Student: The target is ribosomal protein L22e from Pucciniales.

Target sequence: MTSKAAVSHKFFVDFKKPASDGVFDGPAFEKFLHDRIKVDGRAGQLGDKIKIQSEGVHKLSVSSTIPFSKRYLKYLTKKFLKKHQIRNYIRVIASSKNTYELRYFLVDEPDAEEEDDA

Starting minibinder: MSEETEREVARIKEAYVQRAEKAKDEEETKRIIEEAEEDIIRFFEEKGLGKEAKSLTKEEILIIEAKVHVRRRRRQ

Predicted structure:
């Protein structure tokens, strides 16, 4: 056994707003992540290396003892949104170092607001 | 905005979502959404949120559209 290192990565996806609106299915997202996260090139075989936990009804966490990037979580989250045909309504925003938040598009269109013609 | 205001606008949205979900075509859907926009702007103005009413309403309209889309898809 060459690795018992507890390299702990813990990331969150907060979907409170779209879930409370009935637009985003948290349980389906949890199952999707379980089925799609690859460990040693194999999806759906998380073992003790990846743990997905519901943090109430509006958020989940992904914990890992192996290399697992925040960006990989964003990629999977975007794939879920596309699969469920809600990608046009929902953005995946880095709200903090370890957290993505799902927001509706109009809340986060800063390029339109930040364009200063003066 | 308060939890009570959010619940009130949610009830308004739900009424329009149900109407739009049953719309016979895209023209009727558009008309219902336009009515919702006018109603929700007025609602926010009555709540003293007049300065924010347009931006808040744009978000609420997007939510209505997303709900209609998801419900239509689930009925498949």
């Amino acid at each position: 056994m060459t690795s018992k290192a507890a390299v702990s990565h813990k990331f969150f996806v907060d979907f409170k707003k779209p879930a409370s609106d009935g637009v985003f299915d948290g349980p389906a997202f949890e199952k999707f992540l379980h089925d799609r996260i690859k460990v040693d090139g194999r999806a759906g075989q998380l073992g003790d290396k990846i743990k997905i936990q519901s943090e109430g009804v509006h958020k989940l966490s992904v914990s890992s003892t192996i290399p697992f990037s925040k960006r990989y979580l964003k990629y999977l989250t975007k794939k879920f949104l596309k699969k469920h045909q809600i990608r046009n309504y929902i953005r995946v925003i880095a709200s903090s170092k370890n957290t993505y938040e799902l927001r509706y598009f109009l809340v986060d269109e800063p390029d339109a607001e930040e364009e200063d013609d003066a | 905005m308060s939890e009570e205001t959010e619940r009130e606008v949610a009830r308004i949205k739900e009424a329009y979502v149900q109407r739009a979900e049953k719309a016979k075509d895209e023209e009727e859907t558009k008309r219902i959404i336009e009515e919702a926009e006018e109603d929700i702007i007025r609602f926010f103005e009555e709540k003293g949120l007049g300065k924010e009413a347009k931006s808040l309403t744009k978000e609420e309209i997007l939510i209505i559209e997303a709900k209609v889309h998801v419900r239509r898809r689930r009925r498949q």

Tutor: Every structure and binding effect discussed here is inferred by computation, not measured.

Student: What does K58E+L62R do to the binder?

Tutor: Predicted binding is about unchanged, so the start remains the parent sequence, the design we build on. Both positions lie in helix 3. Position 58 loses its contact with target L106, and where L62 rests against target Y89, Y104 and F105, arginine keeps only F105. The contacts don't explain why this costs so little.

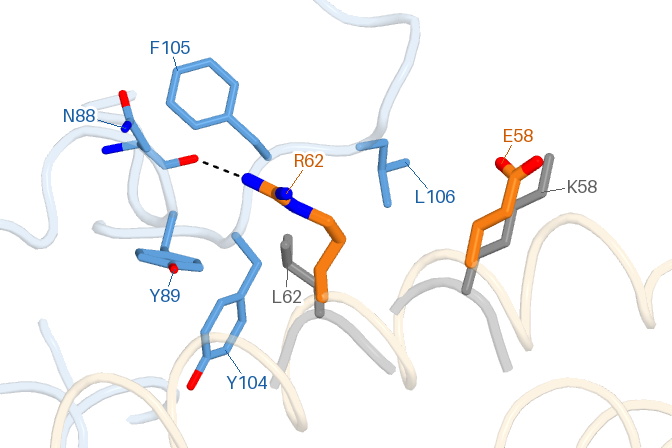
K58E+L62R near target Y89, Y104, F105 and L106, with old side chains gray, new ones orange and target residues blue. These views use one predicted model apiece and draw its polar contacts as dashes; the description keeps to bonds found in a majority of the models.

Student: And L62Y alone?

Tutor: It scores far below the parent sequence. Leucine's contacts with the target's aromatic patch give way to no reliable binding pose. Tyrosine's bulk and hydroxyl together may suit this spot poorly.

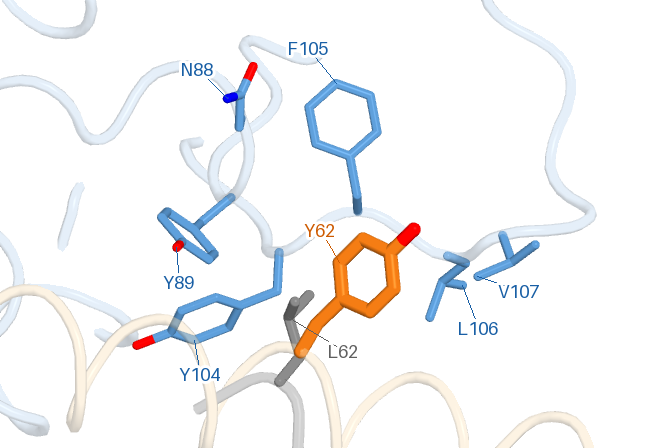
L62Y beside target Y89, Y104 and F105.

Student: What about K67Q, in the same helix?

Tutor: Computed binding goes up. Lysine lies against target D21, whereas glutamine hydrogen-bonds to that residue's backbone. A well-placed neutral amide seems more useful here than a positive charge. K67Q joins the parent sequence.

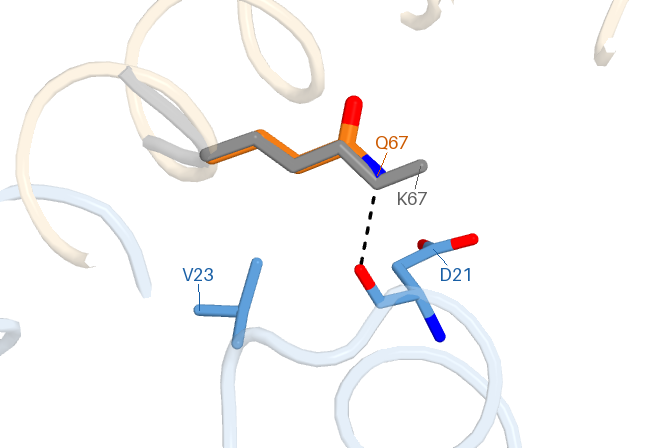
K67Q with target D21 and V23.

Student: How does K58R+E65Q compare?

Tutor: It ranks about level and is not kept. Position 58 goes from no lasting contact to grazing target L106, while position 65 only brushes target Y89 either way. Both appear peripheral.

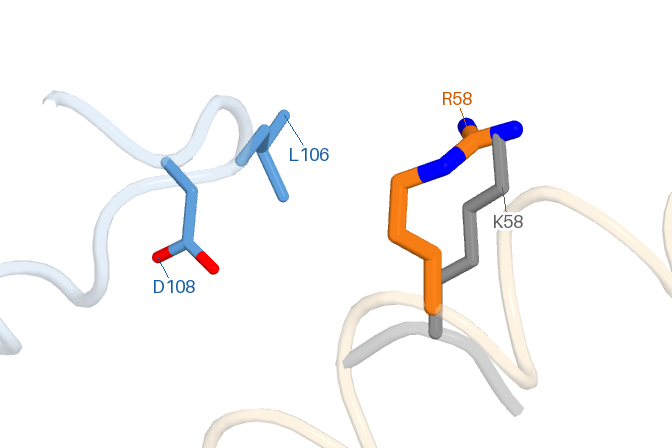
K58R near target L106 and D108.

Student: What happens with Q67E+H69A?

Tutor: Predicted binding is much weaker, with no dependable pose, so both are dropped. Glutamate cannot donate glutamine's hydrogen bond and may be repelled by target D21. Alanine removes the histidine that bonds to the backbone of target Q85 and leans on Q85 and Y89. Either substitution could be responsible.

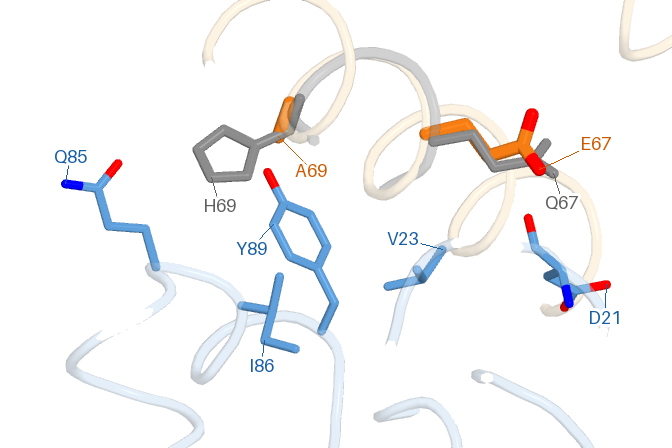
Q67E+H69A with target D21, Q85 and Y89.

Student: And I63L+R73I?

Tutor: That pair ranks far lower and is set aside. In the parent sequence, I63 touches target D21 and Y104, and R73 hydrogen-bonds to target Q85 and the H84 backbone. The variant cannot be placed reliably, so altered shape at 63 and lost hydrogen bonding at 73 both remain possible causes.

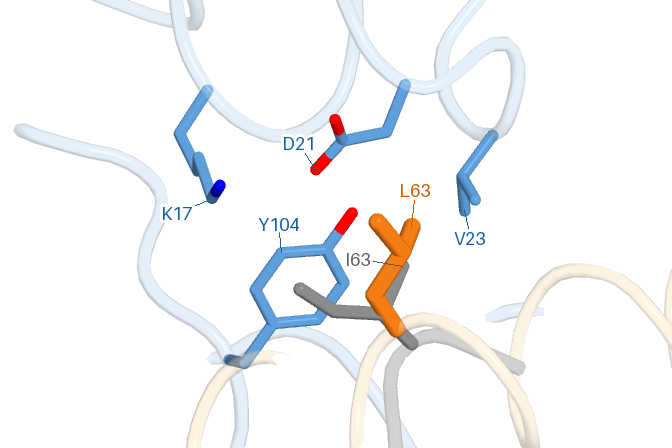
I63L near target D21 and Y104.

Student: What does K13A+L62W give?

Tutor: Computed binding goes down, and the parent sequence stands. Alanine in helix 1 removes a positive charge near target K17, which should ease repulsion. Position 62, now touching target Y104 and F105 as leucine, meets Y89, Y104 and V107 as tryptophan. The large ring may fit awkwardly, but this step doesn't separate the substitutions.

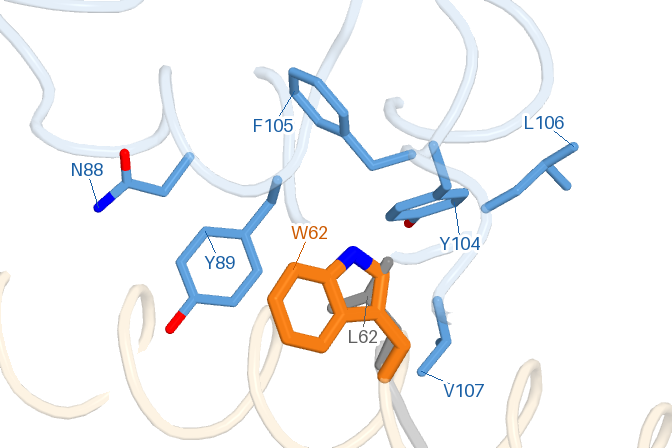
L62W among target Y89, Y104, F105 and V107.

Student: How about A66I+R73A?

Tutor: It is predicted to impair binding severely and is discarded, with no trustworthy pose to inspect. A66 nestles against target V23 and Y89, where branched isoleucine may lack room. Alanine at 73 also gives up arginine's hydrogen bonds.

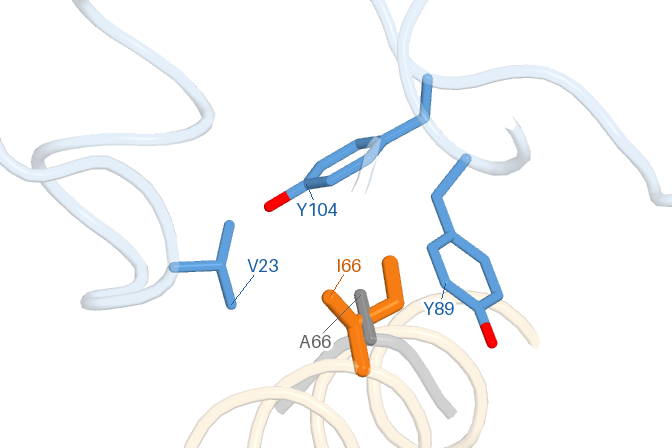
A66I with target V23, Y89 and Y104.

Student: And A66F by itself?

Tutor: It scores far below the parent sequence, so alanine stays. Phenylalanine retains target V23 and Y89 and adds I86, I90 and Y104. However, binder L62 shifts from target F105 to L106, and binder H69 stops resting against target Q85. The ring probably displaces the helix, so touching more residues need not mean fitting better.

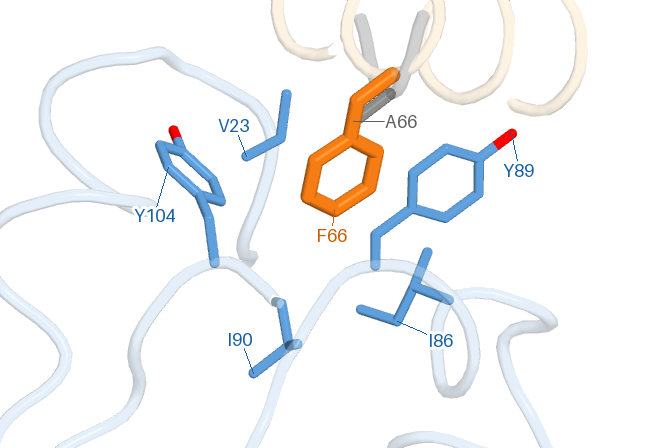
A66F amid target V23, I86, Y89, I90 and Y104.

Student: What comes of L62F+R73F?

Tutor: Predicted binding is stronger, and both enter the parent sequence. F62 adds target Y89 to leucine's Y104 and F105, plausibly because a flat, nonpolar ring suits these aromatic neighbours. F73 loses arginine's hydrogen bonds but still lies against target H84 and Q85, and binder R74 gains a bond to the backbone of target V23. Neither substitution can take sole credit.

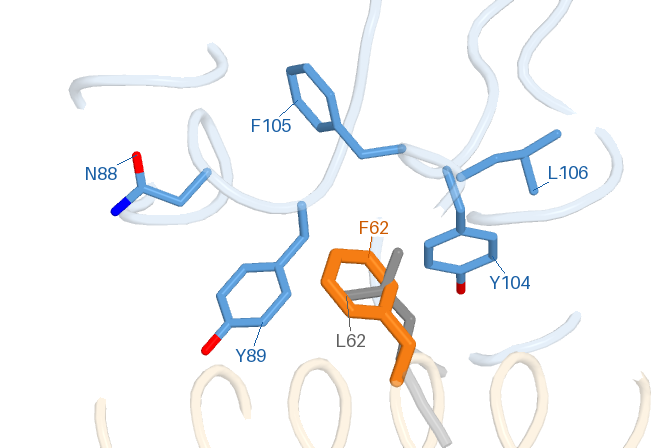
L62F beside target Y89, Y104 and F105.

Student: Where does F62Q+I63V land?

Tutor: It ranks much lower and is not retained. Q62 touches target F105 and bonds to its backbone, but loses Y89 and Y104. V63 keeps isoleucine's partners, target D21 and Y104. Elsewhere, binder F73 loses target H84, while binder K58 gains a salt bridge to target D108. The new polar contacts apparently cannot replace the lost packing.

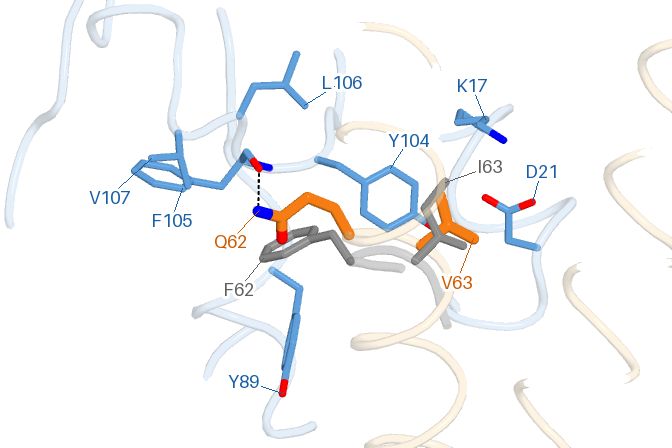
F62Q+I63V with target D21, Y89, Y104 and F105.

Student: F62L+Q67K restores two starting residues. What follows?

Tutor: Computed binding goes down sharply, so F62 and Q67 remain. Leucine loses the ring's contact with target Y89, and lysine touches target D21 without the backbone hydrogen bond. Binder K58 again pairs with target D108, to no apparent avail. This agrees with the K67Q step, though each substitution's share is unknown.

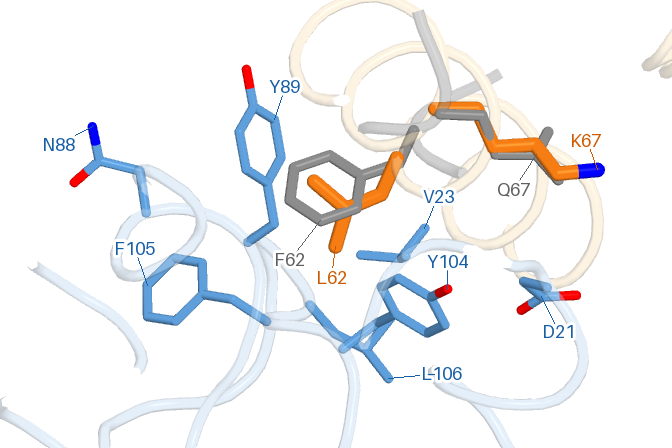
F62L+Q67K near target D21, Y89, Y104 and F105.

Student: And F62Y+E65M?

Tutor: Predicted binding is far weaker, and neither is kept. Tyrosine bonds to the backbone of target N88 and trades Y104 for L106, while methionine, like glutamate, only skims target Y89. Given the earlier L62Y result, the hydroxyl may draw the ring out of its preferred seat.

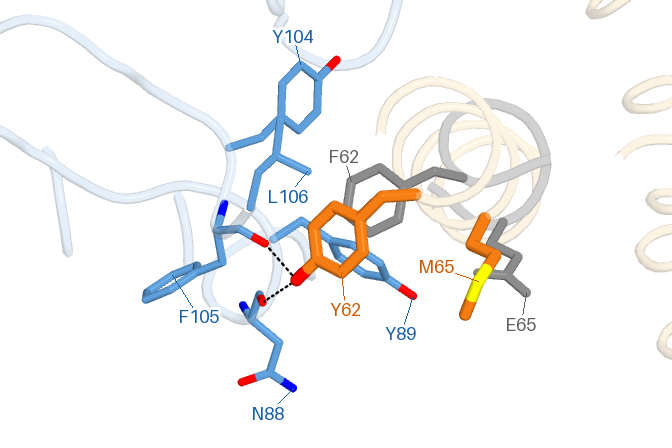
F62Y+E65M with target N88, Y89, Y104 and L106.

Student: What about K58R+V70A?

Tutor: It scores below the parent sequence, which stays. K58 now rests on target V107, which arginine only grazes. Alanine at 70 still meets target V23, but offers less nonpolar surface than valine. Since K58R was part of a neutral pair earlier, V70A is the likelier cause, though it is not isolated.

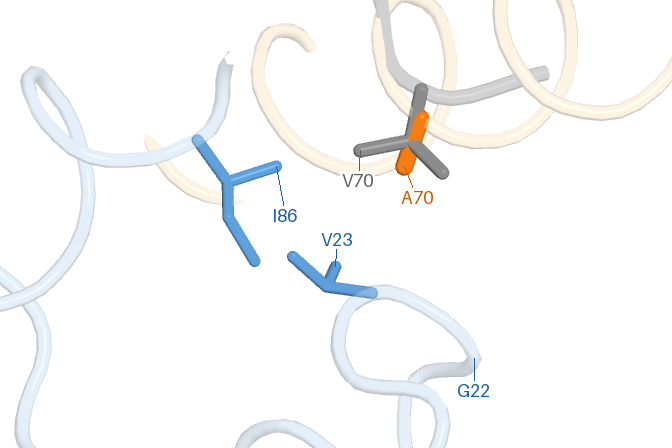
V70A near target G22, V23 and I86.

Student: How does S55R+E59Q fare?

Tutor: It is predicted to improve binding, and both are carried forward. S55 has no stable partner, whereas arginine reaches the target's acidic D108. E59 hardly meets target L106, but glutamine lies against L106 and V107 and hydrogen-bonds to the backbones of F105 and V107. Binder F62 also gains target V107. Together they seem to secure this loop, with an amide that can both donate and accept hydrogen bonds.

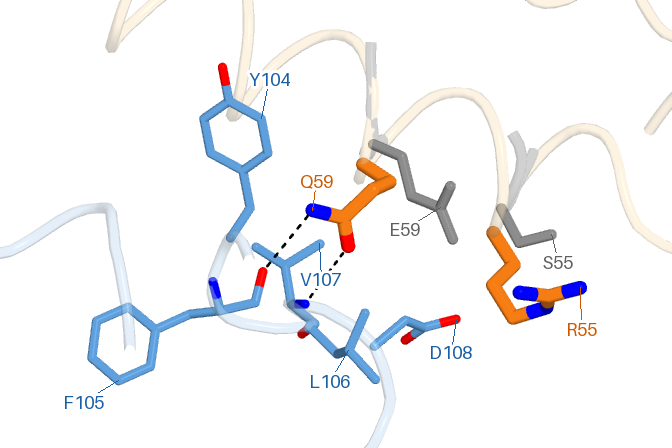
S55R+E59Q along target F105, L106, V107 and D108.

Student: And H69M+F73W?

Tutor: Computed binding holds about steady, so the parent sequence is unchanged. Methionine loses histidine's backbone bond but still touches target Q85 and Y89. Tryptophan, like phenylalanine, covers target H84 and Q85. Packing may matter more here than that hydrogen bond.

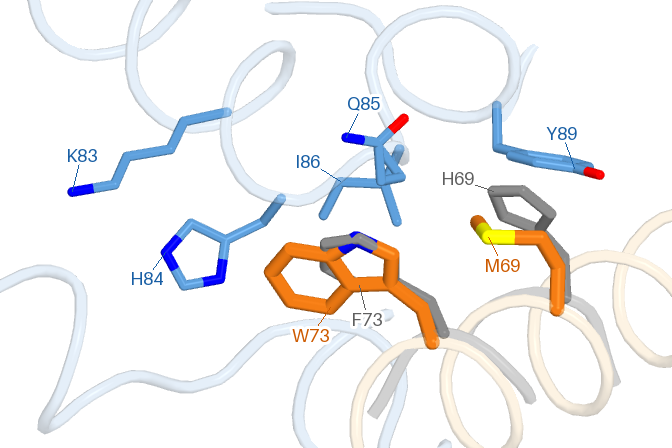
H69M+F73W beside target H84, Q85 and Y89.

Student: Which design is best overall?

Tutor: The one carrying S55R+E59Q+L62F+Q67 in place of K67, together with R73F. It ranks far higher than the start in predicted binding, and its interface is modelled with confidence.

Final sequence: MSEETEREVARIKEAYVQRAEKAKDEEETKRIIEEAEEDIIRFFEEKGLGKEAKRLTKQEIFIIEAQVHVRRFRRQ

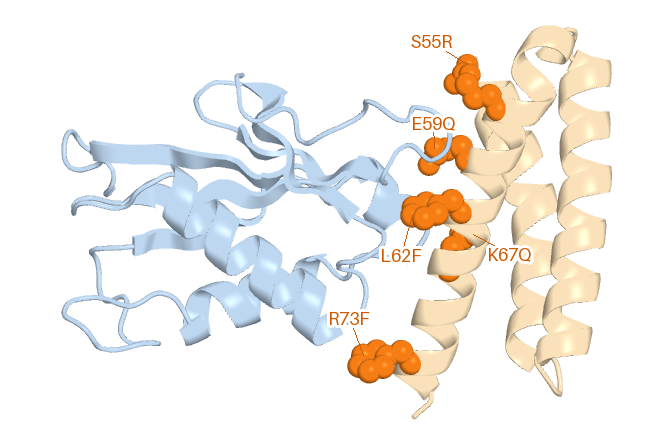
The final complex, with the target pale blue, the binder pale orange and side chains that differ from the start as orange spheres.

Student: What does this target want from a binder?

Tutor: The predictions favor an interface carried by helix 3, with a closely fitted nonpolar centre. That means phenylalanine at 62 against target Y89, Y104, F105 and V107, isoleucine at 63 against Y104, small alanine at 66 against V23 and Y89, and valine at 70 against V23.

Around that centre, they favor side chains that bond to the target's backbone: glutamine at 59 for F105 and V107, glutamine at 67 for D21, and arginine at 74 for G22 and V23. Positive residues at 55 and 58 face target D108. Near target Q85 there is latitude, with histidine or methionine at 69 and an aromatic ring at 73.

Single substitutions argue against tyrosine at 62, phenylalanine at 66 and lysine at 67. Less certainly, paired ones warn against tryptophan or glutamine at 62, reshaping 63, an acid at 67, and cutting 69, 70 or 73 down to alanine.